Biochemist: Which surface of this phage tail assembly protein is the nanobody meant to cover?

The target sequence is MNAVIDPKEFDAAQAAAAKAAAAADPYTYTHKLQKPLDYEGKHYESLTFNWGKLTGNDSIAIEAELTALNQPVIIPSMSAGYLIRMACRACTEPIGVDVIGAMSIRDYNTIRTKARNFLLRSDL

The starting nanobody is QVQLQESGGGSVQAGGSLRLSCVASGSSIRNYFVDWYRQAPGKQRELVAGISDRGRTDYGDFVKGRFTISRDNAKNTVYLQMDSLKPEDTAVYYCAADRWLPTEGSDPYWGHGTQVTVSS

Co-folded model of the target and the binder:
């Protein structure tokens, strides 16, 4: 019967999957756009964010920029302006907030949420 | 797949308290970040509070110490304790769960919402 799985084979497959998950880079996120974007002559279908390359200098720069726009940051993880700028700086492609702002609202919210999750879990 | 169901909403007078529950089914909530959002009529949905899979929390500025988010992984449940309620807190409250996946992710899972009404 094709539905019967050897318990040892099933356990080995689970162990391999757990090992692969543990080796995955916890600081990199690839977002496949639900609605591909054409913006200023470029076509975007996915974007990759490397949260791990960010340093305190990135945070200082983001807060300085938002202060200059009269949008001071109180809590970075709750600030949309902070989170989208953080995502831009983490992106492997050079993009600005205008690219993220041109996405569908669903894509925008997902990227913002992933940036927030990184900040909320940082130190873990 | 995770399915989320909120409960604990209702009507209360200003200054009162409510405890919202977000019960998950389909899989364990222990590896999920869980947020509470709220949406008042004619307004956009806004983030109220969040709790990481490790228990670290944050809150929107308007909360000002009145709400506490917590989780009980054994009961597969996340709570929002709301104290010192104000009429401005009147809204439908939603929980949302998102799994920490280092290389790829999906959209958060959303509950159906529970109504909170605070009368003056």
């Amino acid at each position: 019967m094709n539905a019967v799985i050897d318990p040892k084979e099933f356990d080995a497959a689970q162990a391999a999957a757990a090992k692969a998950a543990a080796a995955a880079d916890p600081y990199t996120y690839t977002h496949k756009l639900q609605k591909p974007l054409d913006y200023e002559g470029k076509h975007y279908e996915s974007l990759t964010f490397n949260w791990g390359k960010l340093t305190g200098n990135d945070s200082i720069a983001i807060e300085a920029e938002l202060t200059a726009l009269n949008q001071p940051v109180i809590i970075p993880s709750m600030s949309a302006g902070y989170l989208i700028r953080m995502a831009c700086r983490a992106c492997t492609e050079p993009i600005g907030v205008d690219v993220i702002g041109a996405m569908s609202i669903r894509d925008y919210n997902t990227i913002r949420t992933k940036a927030r999750n990184f900040l909320l879990r940082s130190d873990l | 797949q995770v399915q989320l169901q909120e409960s604990g909403g209702g009507s209360v007078q200003a200054g009162g308290s409510l405890r919202l529950s977000c019960v998950a089914s389909g899989s364990s909530i222990r590896n999920y970040f869980v947020d509470w959002y709220r949406q008042a009529p004619g307004k956009q949905r806004e983030l109220v509070a969040g709790i990481s899979d490790r228990g670290r929390t944050d809150y929107g500025d308007f909360v000002k110490g009145r709400f506490t988010i917590s989780r009980d992984n054994a009961k597969n449940t996340v709570y929002l304790q709301m104290d010192s309620l104000k009429p401005e807190d009147t809204a439908v409250y939603y929980c949302a769960a998102d799994r920490w996946l280092p290389t790829e992710g999906s959209d958060p899972y959303w509950g159906h919402g529970t109504q909170v009404t605070v009368s003056s």

Structural biologist: The surface to watch combines a basic helix near the C-terminus, a short strand, and neighboring loops and helical turns. All structures and binding outcomes here are computed predictions, not measurements. Numbering runs sequentially along each chain, without an antibody scheme, and each mutant is compared with the best design so far, the template.

Biochemist: What does F33D do in the binder's CDR1?

Structural biologist: The starting design has no reliable pose, so Phe33 has no assignable partners. The mutant comes out behind in the prediction. It cannot be placed reliably either, which leaves the result unexplained.

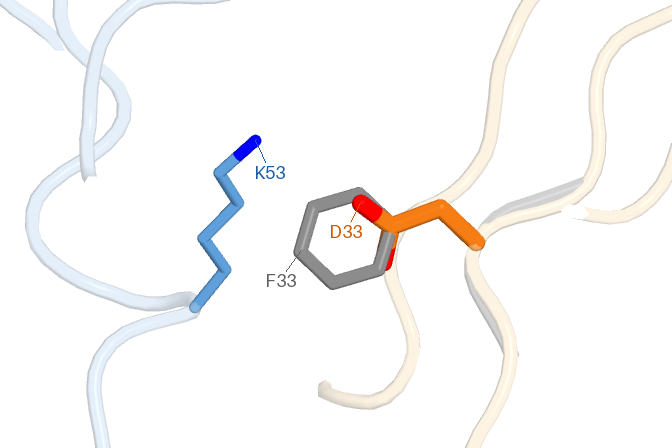
F33D near target Lys53, with the old binder laid onto the new pose, the old side chain in gray, the new one in orange and the target residue in blue. Dashes in these pictures mark polar contacts in a single prediction; some don't hold up in repeat predictions, and the text doesn't count them.

Biochemist: And L101G, in CDR3?

Structural biologist: Leu101 likewise has no defined contacts. This mutation is predicted to be beneficial and enters the template. A credible pose emerges, with Gly101 just grazing target Tyr29, so the benefit may come from less bulk or a freer backbone.

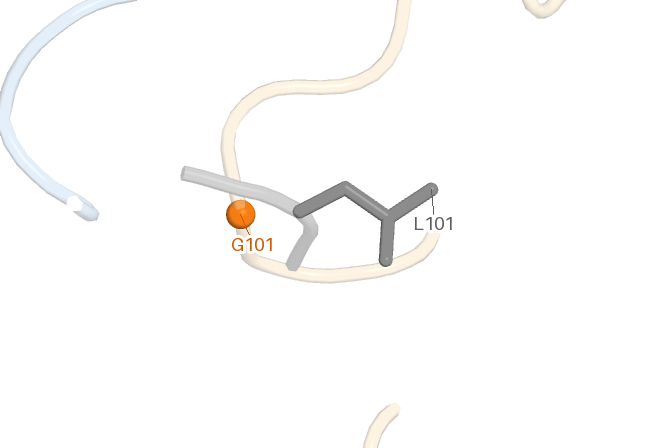
L101G, with no target residue close enough to be drawn.

Biochemist: What about its neighbor, with W100D?

Structural biologist: Trp100 rests against target Pro26, Asn117, Phe118 and Arg121. The change is predicted to be neutral, so the template stays. Asp100 forms a salt bridge with Arg121 and binder Pro108 meets target Thr110, perhaps offsetting the lost ring and some packing lost by binder Phe33, Ser52 and Asp53.

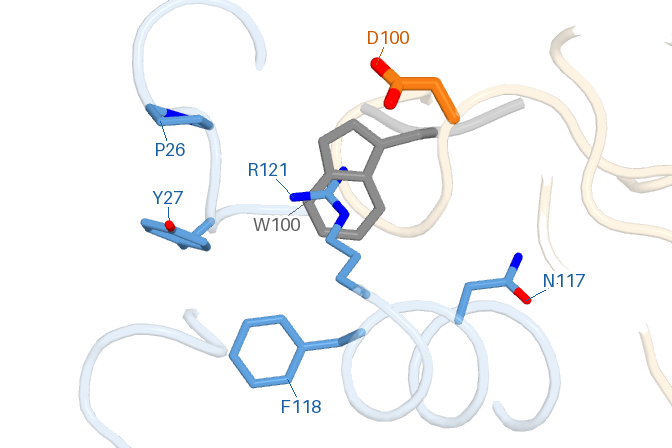
W100D with target Pro26, Tyr27, Asn117, Phe118 and Arg121.

Biochemist: How does D58E fare in CDR2?

Structural biologist: Asp58 hydrogen-bonds to target Ser77, pairs with Arg116 and lies against Leu120. Glutamate is predicted to weaken binding greatly, and no dependable pose remains. Since the charge is unchanged, the extra methylene probably carries the carboxylate out of position.

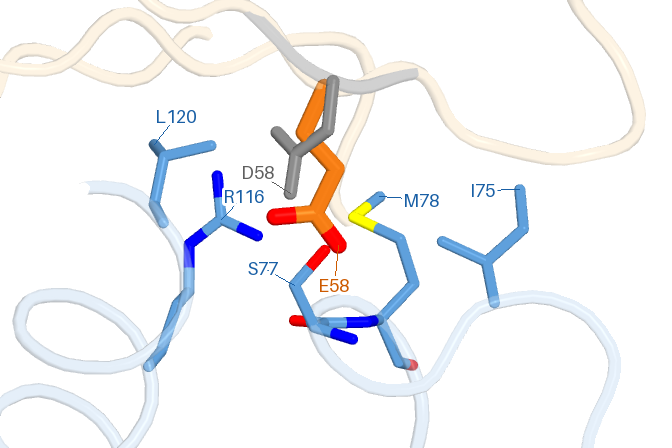
D58E laid onto the earlier pose, near target Ser77, Arg116 and Leu120.

Biochemist: What happens with D107N in CDR3?

Structural biologist: Asp107 makes a salt bridge to target Arg106 and a hydrogen bond to Thr110. The mutant comes out level in the prediction and is not kept. Asn107 only brushes target His31, Gln34 and Thr110, but binder Arg56 gains packing against target Leu120, which may compensate.

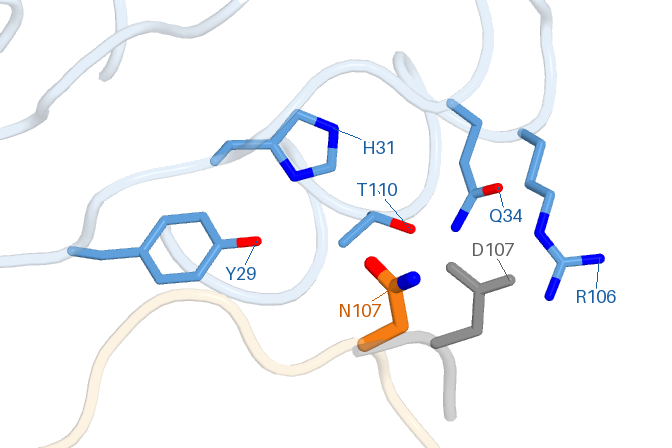
D107N with target His31, Gln34, Arg106 and Thr110.

Biochemist: Back in CDR1, what about F33W?

Structural biologist: In this template, Phe33 sits against target Asn117, Leu120 and Arg121. Tryptophan is predicted to be strongly deleterious. The binder loses its defined placement, suggesting that the larger ring does not fit against this helix.

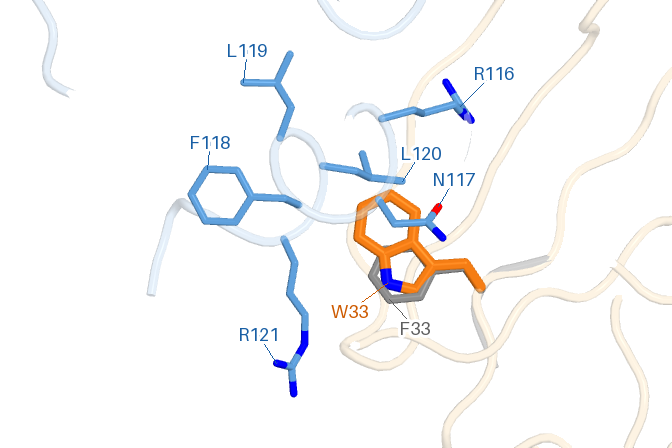
F33W laid onto the earlier pose, beside target residues Arg116 through Arg121.

Biochemist: And T57I in CDR2?

Structural biologist: Thr57 makes only glancing contact with target Leu120. The mutant falls far behind in the prediction, with no trustworthy pose. That faint contact does not explain so large a loss.

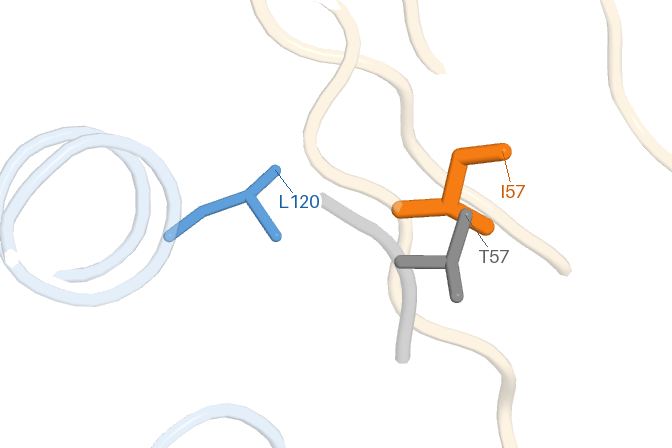
T57I with target Leu120.

Biochemist: What does G105N do in CDR3?

Structural biologist: Gly105 skims target Tyr29, Thr30 and Gln34. Asparagine is predicted to strengthen binding, so G105N joins L101G in the template. Asn105 has no persistent target partner at this stage, so the contacts leave the gain unexplained, though an effect on loop shape is possible.

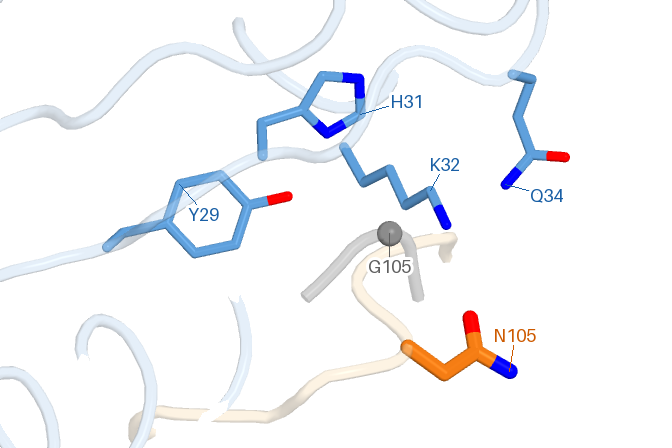
G105N with target Tyr29, His31, Lys32 and Gln34.

Biochemist: How about G50D in CDR2?

Structural biologist: Gly50 lies just within reach of target Arg116 and Leu120. The mutation is predicted to weaken binding severely, and the pose becomes uncertain. Despite the nearby positive charge, there may be no room for a side chain, particularly one that must shed water to fit.

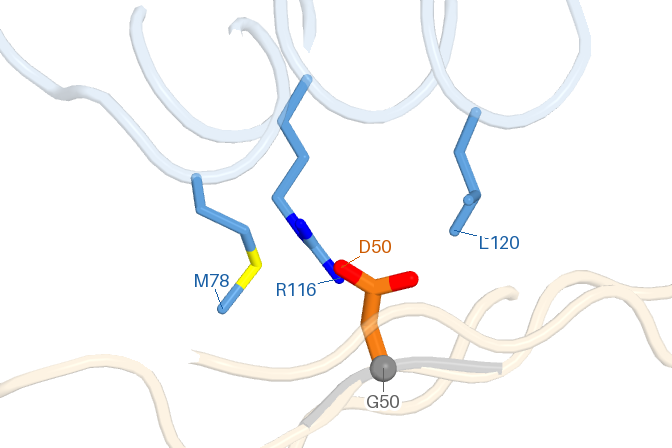
G50D laid onto the earlier pose, near target Met78, Arg116 and Leu120.

Biochemist: What is the prediction for W100Y?

Structural biologist: Trp100 now leans on target Asn117, Phe118, Arg121 and Leu124. Tyrosine comes out behind, without a reliable pose. Size alone cannot explain this, because aspartate is tolerated in an earlier template. Perhaps tyrosine offers neither the broad face of tryptophan nor the salt bridge of aspartate.

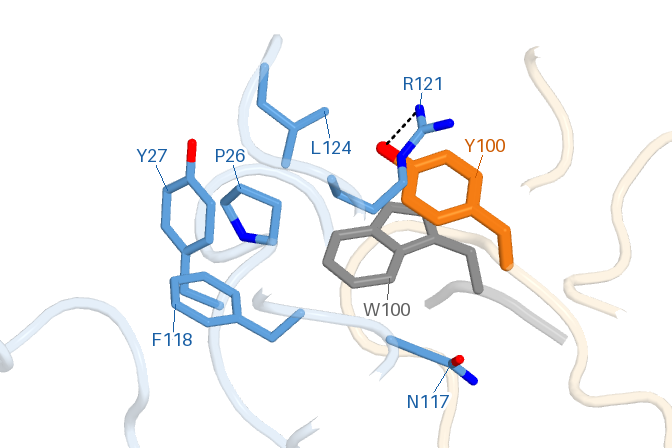
W100Y with target Asn117, Phe118, Arg121 and Leu124.

Biochemist: And F33D on the current template?

Structural biologist: Phe33 still contacts target Asn117, Leu120 and Arg121. Here aspartate is predicted to be highly deleterious, and no convincing placement survives. This position seems to need nonpolar packing, even with a target arginine close by.

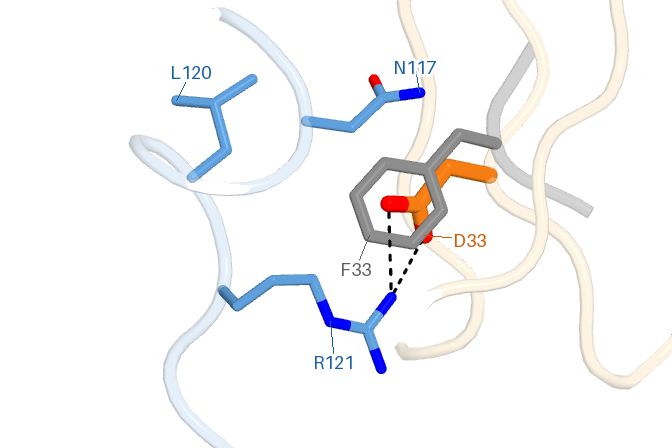
F33D with target Asn117, Leu120 and Arg121.

Biochemist: What follows from P102A in CDR3?

Structural biologist: Pro102 only grazes target Ala23 and Thr28. The mutant comes out ahead in the prediction and becomes the template. Ala102 merely brushes target Tyr29, but binder Thr103 and Asn105 gain backbone-to-backbone hydrogen bonds with target Thr30, and Asn105 also bonds to the backbone of target Lys32. Removing the proline ring plausibly lets the loop align with the strand, outweighing the packing lost between binder Trp100 and target Asn117.

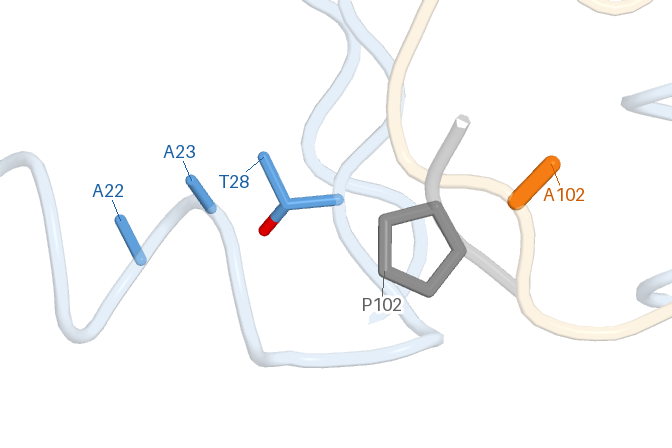
P102A with target Ala22, Ala23 and Thr28.

Biochemist: How does D53E do in CDR2?

Structural biologist: Asp53 lies against target Arg121 and forms a salt bridge with it. The swap is predicted to weaken binding. Glu53 keeps both interactions and binder Asn105 gains contact with target His31, but binder Arg54 loses its packing against Arg121, and binder Ser106 its backbone hydrogen bond to target Tyr29. The longer side chain may keep its partner by shifting the loops.

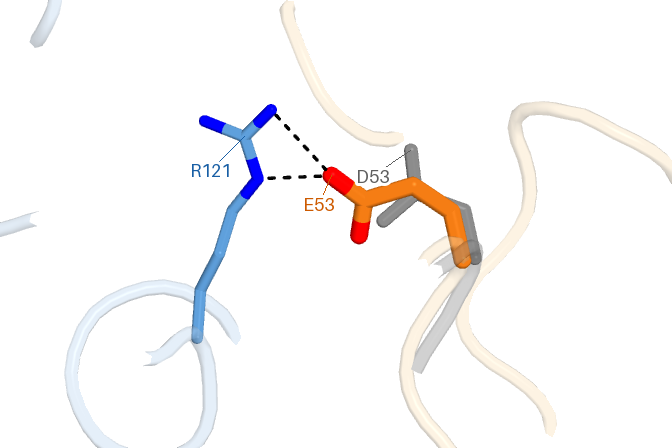
D53E with target Arg121.

Biochemist: What about F33L?

Structural biologist: Phe33 again starts against target Asn117, Leu120 and Arg121. Leucine comes out far ahead in the prediction and is carried forward. Leu33 nestles against target Arg116 and Asn117. Binder Asp35 gains packing with Arg116, while binder Asp98 adds a backbone hydrogen bond to Asn117 and binder Trp100 regains contact with it. Given the aspartate and tryptophan results, a smaller but still hydrophobic side chain probably lets its neighbors settle onto the helix.

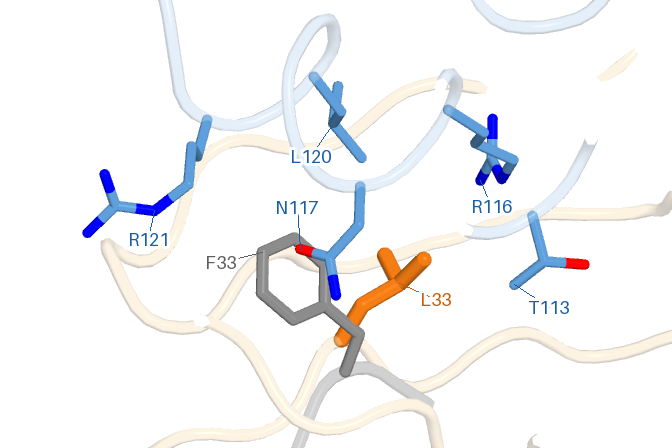
F33L with target Thr113, Arg116, Asn117, Leu120 and Arg121.

Biochemist: And G101V in CDR3?

Structural biologist: Gly101 scarcely reaches target Pro26. Valine is predicted to be strongly deleterious and finds no steady partner. Contacts appear elsewhere, but binder Leu33 trades target Arg116 for Leu120, and binder Asp98 loses its packing with target Lys114 and its backbone bond to Asn117. With leucine also inferior here, the loop likely needs the small size or backbone freedom of glycine.

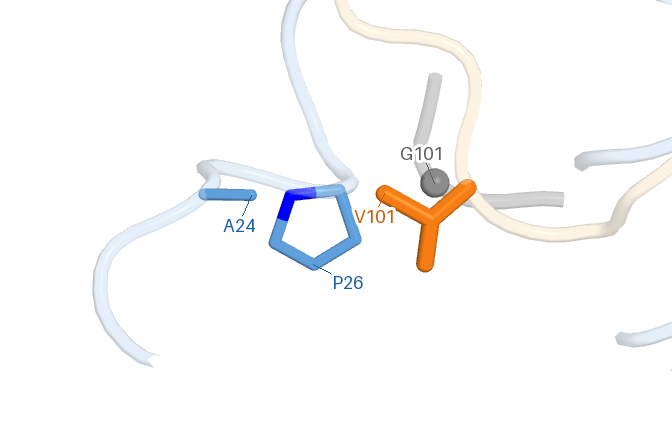
G101V with target Ala24 and Pro26.

Biochemist: What does S52D do in CDR2?

Structural biologist: Ser52 is tucked against target Leu120 and Arg121. The prediction puts this mutant far behind. Asp52 only skims Leu120. Although binder Thr103 picks up target Ala23, binder Tyr37 loses its hydrogen bond to target Arg112, and binder Asp107 its packing with target Thr110. A larger, charged group probably fits poorly beside the leucine and displaces the binder.

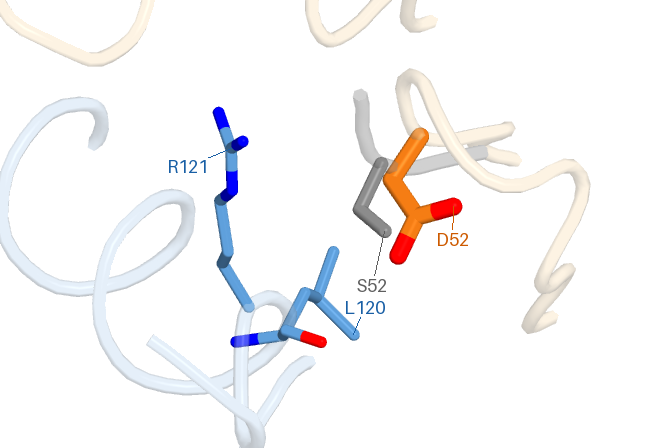
S52D with target Leu120 and Arg121.

Biochemist: How does Y59I fare in the same loop?

Structural biologist: Tyr59 lightly touches target Ile75 and Met78. The mutation is predicted to be neutral, and the template is unchanged. Ile59 keeps those light contacts, suggesting a peripheral position. Elsewhere, binder Thr103 gains packing while binder Asp35, Glu104 and Asp107 lose some.

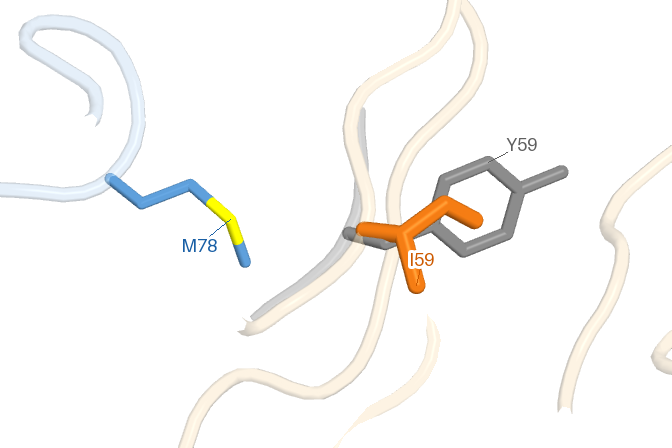
Y59I with target Met78.

Biochemist: Which design is best overall?

Structural biologist: F33L/L101G/P102A/G105N, which comes out far ahead of the start in the prediction, with a confidently modeled interface.

Its sequence is QVQLQESGGGSVQAGGSLRLSCVASGSSIRNYLVDWYRQAPGKQRELVAGISDRGRTDYGDFVKGRFTISRDNAKNTVYLQMDSLKPEDTAVYYCAADRWGATENSDPYWGHGTQVTVSS

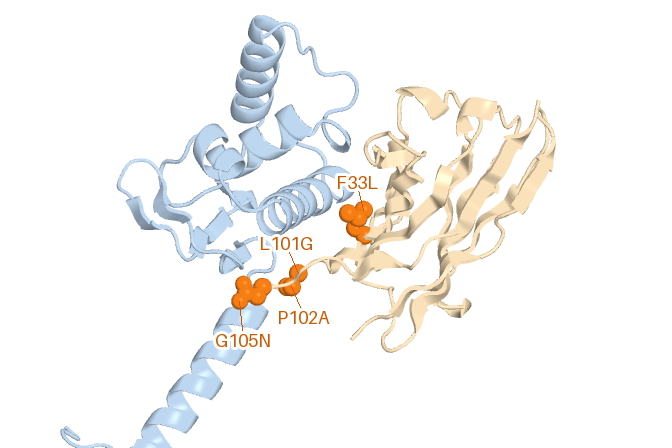
The whole final complex, with the target in pale blue, the binder in pale orange and the side chains that differ from the start as orange spheres.

Biochemist: So what does this target want from a binder?

Structural biologist: The predictions favor aspartates facing the basic helix: binder Asp35 and Asp58 pair with target Arg116, Asp53 with Arg121, Asp98 with Lys114, and the more replaceable Asp107 with Arg106. Among these charges they favor a medium hydrophobic side chain at binder position 33 and broad packing from Trp100, where aspartate is also tolerated in an earlier template. The framework contributes too, with Tyr37 bonding to target Arg112 and Leu47 lying against target Met78 and Arg116.

In CDR3, they favor Gly101, Ala102 and Asn105, which appear to let the loop pair its backbone with the target strand at Thr30. They disfavor glutamate at binder positions 53 and 58, aspartate at 33, 50 and 52, tryptophan at 33, isoleucine at 57, tyrosine at 100, and leucine or valine at 101. Even on this positive surface, an acidic side chain seems to help predicted binding only where its length and the available space suit it.